User: The target is the sulfur carrier subunit of molybdopterin synthase from a Gemmatimonadota bacterium.

Target sequence: MSNRSSVTVVVPSSLRELTGGRTRLQLQARSVEEVLAQIRESEPLLAGRLFADGGEVRGFINVFVDGTEIRHLEPACRELRSGAVVTIVPSVAGG

Starting minibinder: DLTYDPKDLSPRGYAAFGRVVKDWYAMLAEAKKKMGKEEYKRFFEEQFEVLERKLEEVVRADRAQ

Co-folded model of the target and the binder:
């Protein structure tokens, strides 16, 4: 079993009230999927903004790992190493 | 609906917000072609801070009117 990695989640400052004023969350996680699951468990207000009722990331939100959008990552590349930065970025329709 | 929904902006606010985001994505696409992996990671992190300040100003200006 791989050890969990130290991962920073960067939250848009416009959403900081949903995390008690934090724009950086420090997590221990092995994968992007684990990061998202931990957000759902530990940050319910933020999760409400990020995830639709079906559990998918909302269309006006993009999630990046070290500058690469997660939907462009191969499943094998979703494993995280210590120092990885997961960034939540706004999007707009038509962009 | 929840936070950061474009529907919460006026038509002018939505247009300004969209332009800022589109320009930012276009700039990243060009930068990614020119930079090494670690340089791009650092550049992305820096430019996200810039994006946030620009978007905060758009939203603030829209709400103040």

Where does the binder sit?

Advisor: Its two helices and opening loop cover a hydrophobic patch that includes target Val10, Pro12, Phe64 and Val89, bordered by polar residues and the target's tail. All structures and outcomes here are computed predictions, not measurements.

User: What does the first swap, F48S, do?

Advisor: It is predicted to weaken binding, so the starting design remains the running best. In the binder's second helix, Phe48 rests against target Val10, Pro12, Thr87 and Val89. Serine is probably too small and polar for that patch, and the variant cannot be placed reliably.

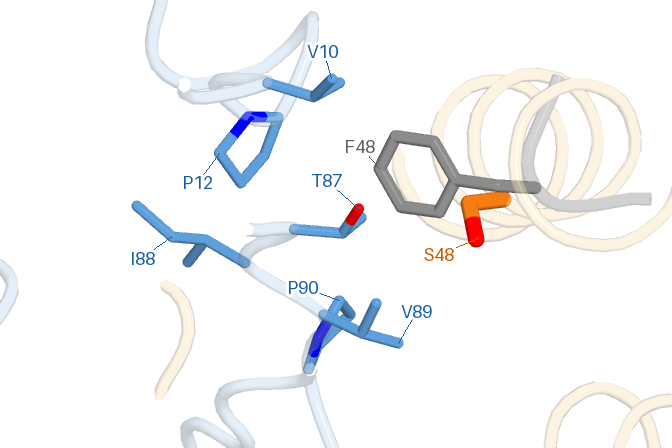
F48S near target Val10, Pro12 and Val89, with the old side chain gray, the new orange and target residues blue. The close-ups each come from a single predicted structure, whose polar contacts are dashed; only those that persist from model to model count as bonds in the text.

User: And D1S with E45M?

Advisor: The pair is far superior by the score and is carried forward. At the binder's tip, Ser1 hydrogen-bonds to target Arg16, where aspartate had no lasting partner. In the second helix, Met45 meets target Val10 and removes a negative charge near target Asp66. Relieving that repulsion may matter, but neither swap is isolated.

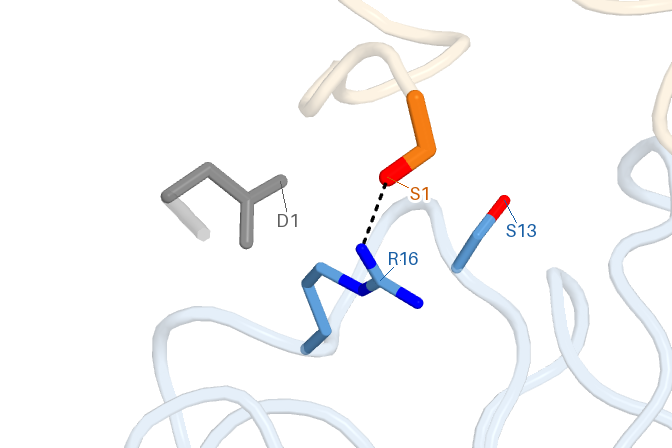
D1S near target Ser13 and Arg16, with the earlier binder overlaid on the variant's pose.

User: What about Y4I?

Advisor: It is expected to hurt and is dropped. This binder loop position trades target Ser14 for Pro90, while neighboring binder Asp5 loses its salt bridge to target Arg49. Tyrosine may help position the loop.

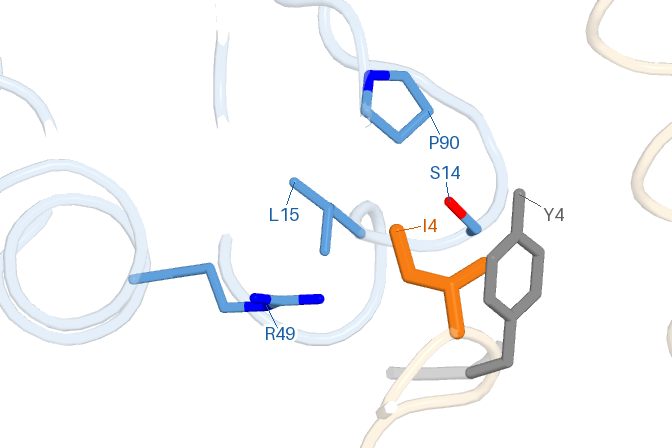
Y4I beside target Ser14, Arg49 and Pro90.

User: How about Y4F with F44L?

Advisor: This step is predicted to be very damaging and is discarded. Binder Tyr4 touches target Ser14, and Phe44, in the second helix, lies against target Phe64, Gly67 and Thr87. The variant has no dependable placement, which could reflect the missing hydroxyl, the missing ring or both.

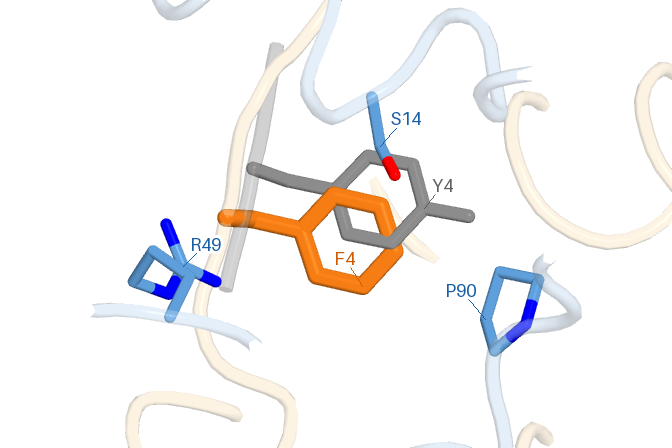
Y4F overlaid on the earlier design's pose, near target Ser14, Arg49 and Pro90.

User: And F44W with L51V?

Advisor: Expect a much weaker binder, so neither stays. Tryptophan adds bulk where binder Phe44 meets target Phe64, and valine shortens Leu51, a second-helix residue that grazes target Val89. Crowding is possible, but the pose is too uncertain to tell.

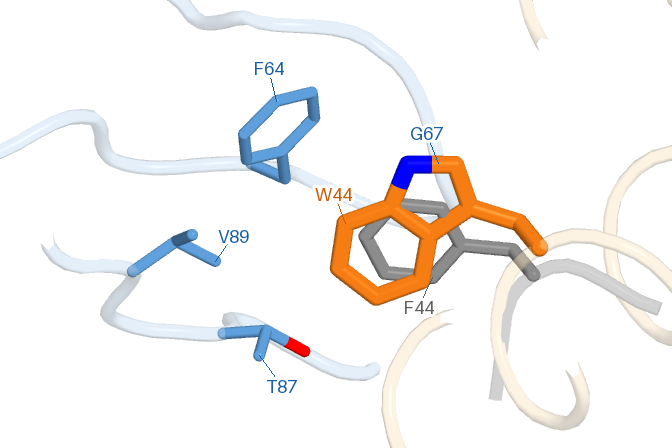
F44W among target Phe64, Gly67, Thr87 and Val89.

User: What does G18N do?

Advisor: It is inferior by the score and is set aside. In the binder's first helix, glycine just brushes target Val92, and asparagine only skims Ser91, Val92 and Ala93. Binder Tyr14 loses target Phe60 and Val92, suggesting that the added side chain disturbs nearby packing.

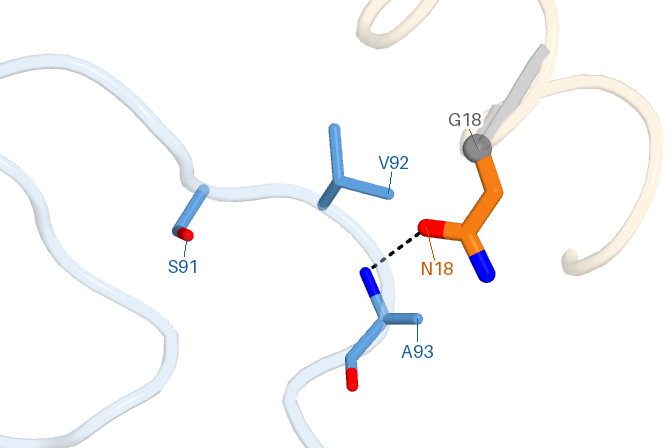
G18N beside target Ser91, Val92 and Ala93.

User: What about T3N with L51Y?

Advisor: Together they are predicted to strengthen binding, and both join the running best. In the binder's loop, Asn3 touches target Ser14 and Glu17 more lightly than threonine. Binder Tyr51 settles against target Val89 and hydrogen-bonds to the backbone of Pro90, which leucine's side chain cannot do. That is a plausible gain, though the credit belongs to the pair.

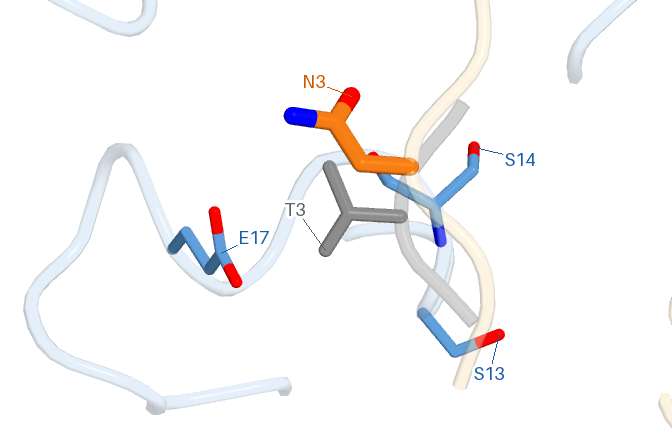
T3N near target Ser13, Ser14 and Glu17.

User: And F17P with E52D?

Advisor: They are expected to hurt badly and are rejected. In the binder's first helix, Pro17 gives up phenylalanine's contacts with target Ser91 and Val92, and the binder shifts. Asp52, in the second helix, keeps the hydrogen bonds to target Ser13. Proline may distort its helix, but the shorter acid could also contribute.

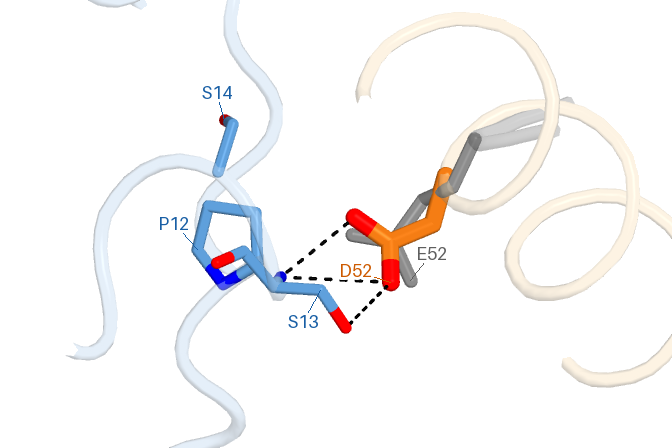
E52D beside target Pro12, Ser13 and Ser14.

User: How does D5Q with Y51M fare?

Advisor: It is far inferior by the score, leaving the running best unchanged. Neutral Gln5 in the binder's loop loses the salt bridge to target Arg49. Binder Met51 loses the hydrogen bond to target Pro90 and hardly reaches Val89. The binder moves, perhaps because both polar anchors are gone.

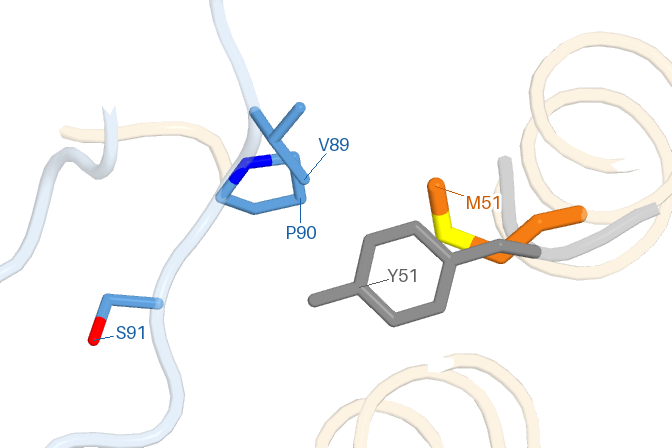
Y51M near target Val89, Pro90 and Ser91.

User: What about V21L with L55F?

Advisor: This step is predicted to weaken binding and is not kept. In the binder's first helix, Leu21 retains target Ser91 but loses Val92. In the second, Phe55 loses leucine's contact with target Pro90. One or both larger side chains may fit poorly.

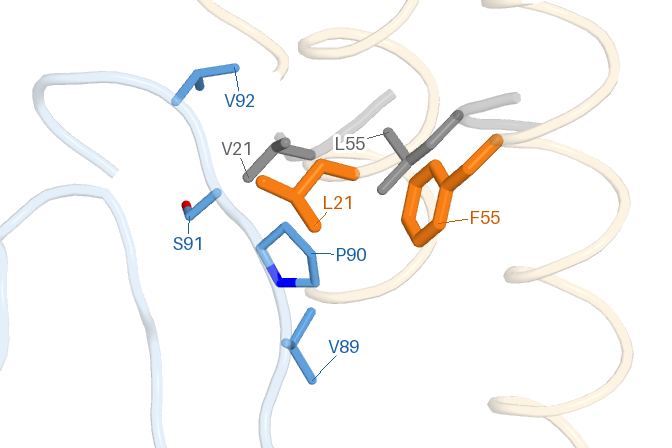
V21L and L55F with target Val89, Pro90, Ser91 and Val92.

User: And V21L with F44S?

Advisor: The prediction is a much weaker binder, so both are dropped. No trustworthy pose remains to compare with binder Val21 against target Ser91 and Val92, or binder Phe44 against target Phe64. Since Leu21 allows a pose in the previous step, losing the ring is the likelier cause, though unproven.

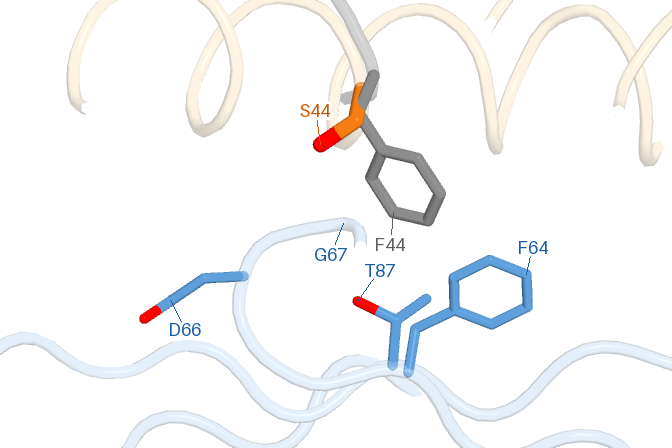
F44S near target Phe64, Asp66, Gly67 and Thr87.

User: What does Y14W do?

Advisor: It is predicted to be damaging, so tyrosine stays. From the binder's first helix, Tyr14 touches target Phe60 and Val92 and hydrogen-bonds to the backbone of Ala93. Tryptophan keeps only Val92, suggesting that tyrosine's shape and hydroxyl suit this spot.

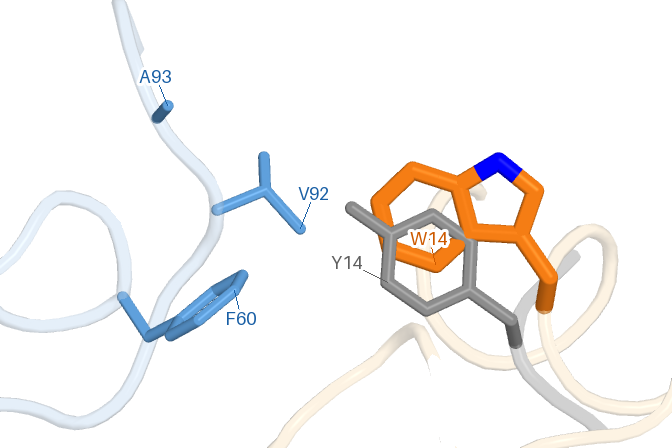
Y14W beside target Phe60, Val92 and Ala93.

User: How about Y25K?

Advisor: This swap is predicted to be advantageous and enters the running best. In the binder's first helix, Tyr25 hydrogen-bonds to target Asn62 and leans on Phe64 and Glu69. Lysine instead forms a salt bridge with Glu69 and a hydrogen bond to the backbone of target Gly95. These apparently outweigh the nearby positive charge of target Arg71.

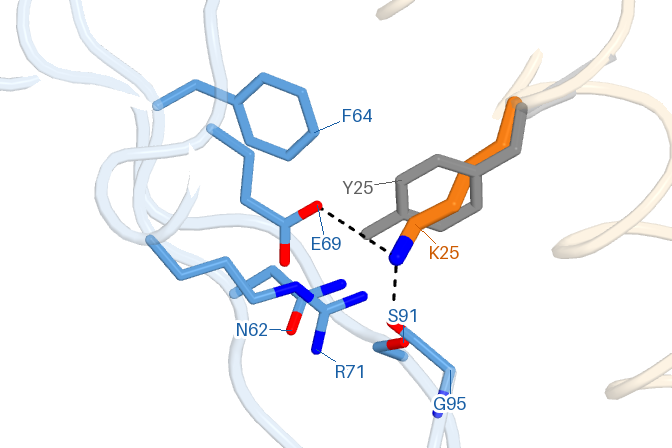
Y25K among target Asn62, Phe64, Glu69, Arg71 and Gly95.

User: And E52M?

Advisor: It is expected to hurt greatly, so glutamate remains. Binder Glu52 hydrogen-bonds to both the backbone and side chain of target Ser13. Methionine substitutes hydrophobic contact with target Pro12 and Pro90, which seems a poor replacement.

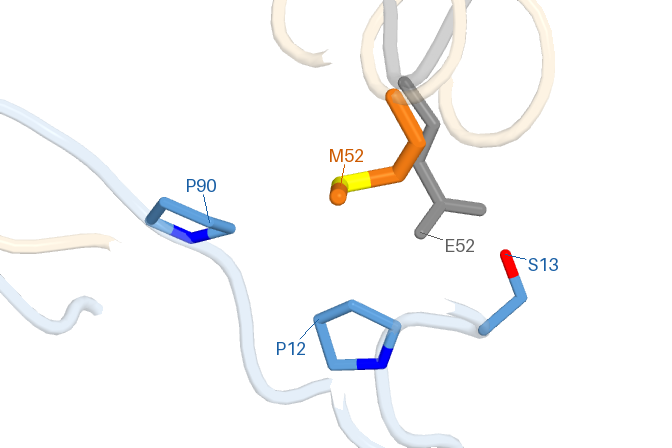
E52M near target Pro12, Ser13 and Pro90.

User: What about M45K?

Advisor: It is predicted to be tolerated, with essentially no change, and the running best keeps methionine. Binder Lys45 loses the contact with target Val10, while binder Lys25 gains a hydrogen bond to target Asn62. The Val10 contact may therefore be dispensable.

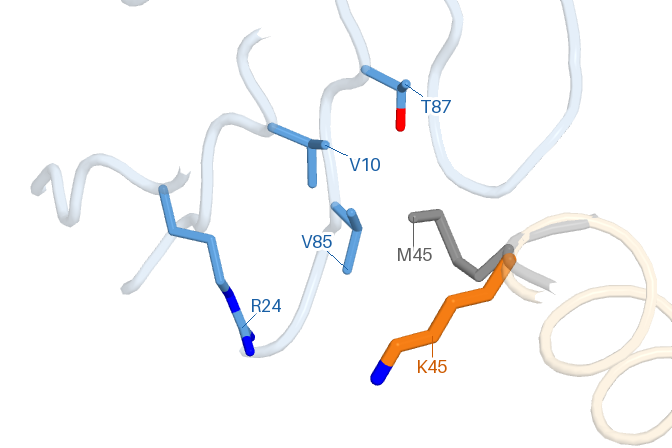
M45K near target Val10, Arg24, Val85 and Thr87.

User: And Y14V with L55I?

Advisor: The pair is inferior by the score and is left out. Binder Val14 loses target Phe60 and Ala93 and only grazes Val92, while binder Ile55 loses target Pro90. Either loss could matter.

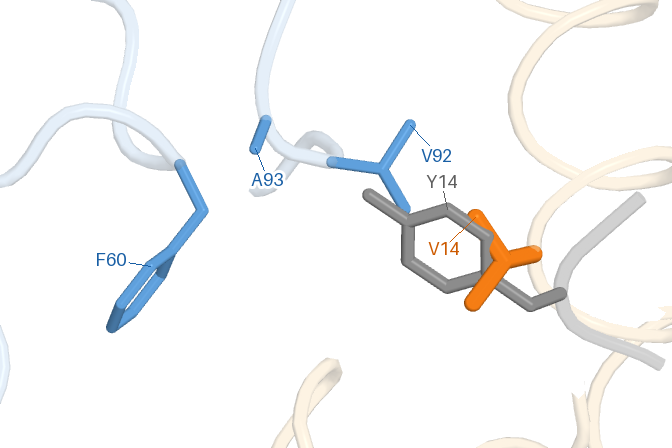
Y14V beside target Phe60, Val92 and Ala93.

User: Which design is best overall?

Advisor: The one carrying D1S, T3N, Y25K, E45M and L51Y, which is expected to be a far stronger binder than the start.

Final sequence: SLNYDPKDLSPRGYAAFGRVVKDWKAMLAEAKKKMGKEEYKRFFMEQFEVYERKLEEVVRADRAQ

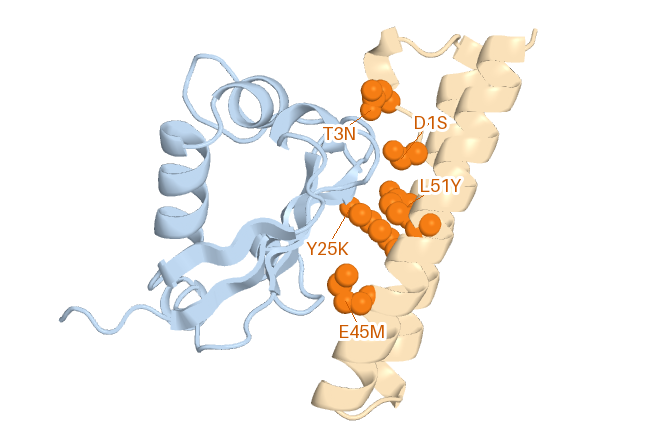
The final complex, with the target pale blue, the binder pale orange and side chains that differ from the start as orange spheres.

User: What does this target want from a binder?

Advisor: The predictions favor an aromatic center, with binder Phe48 over target Val10, Pro12 and Val89, and binder Phe44 against target Phe64. Around it they favor precise polar partners: binder Glu52 for target Ser13, binder Lys25 for target Glu69, and binder Asp5 for target Arg49. Binder Tyr14 and Tyr51 combine packing with hydrogen bonds to the target's backbone, and Tyr4 appears to support the binder's loop. The evidence for positions 5, 44 and 51 comes only from paired swaps.

Binder position 45 accepts methionine or lysine. The predictions argue against serine at 48, a hydrophobic replacement at 52 and added bulk at 18, and, less certainly, against replacing binder Phe17, Val21 or Leu55.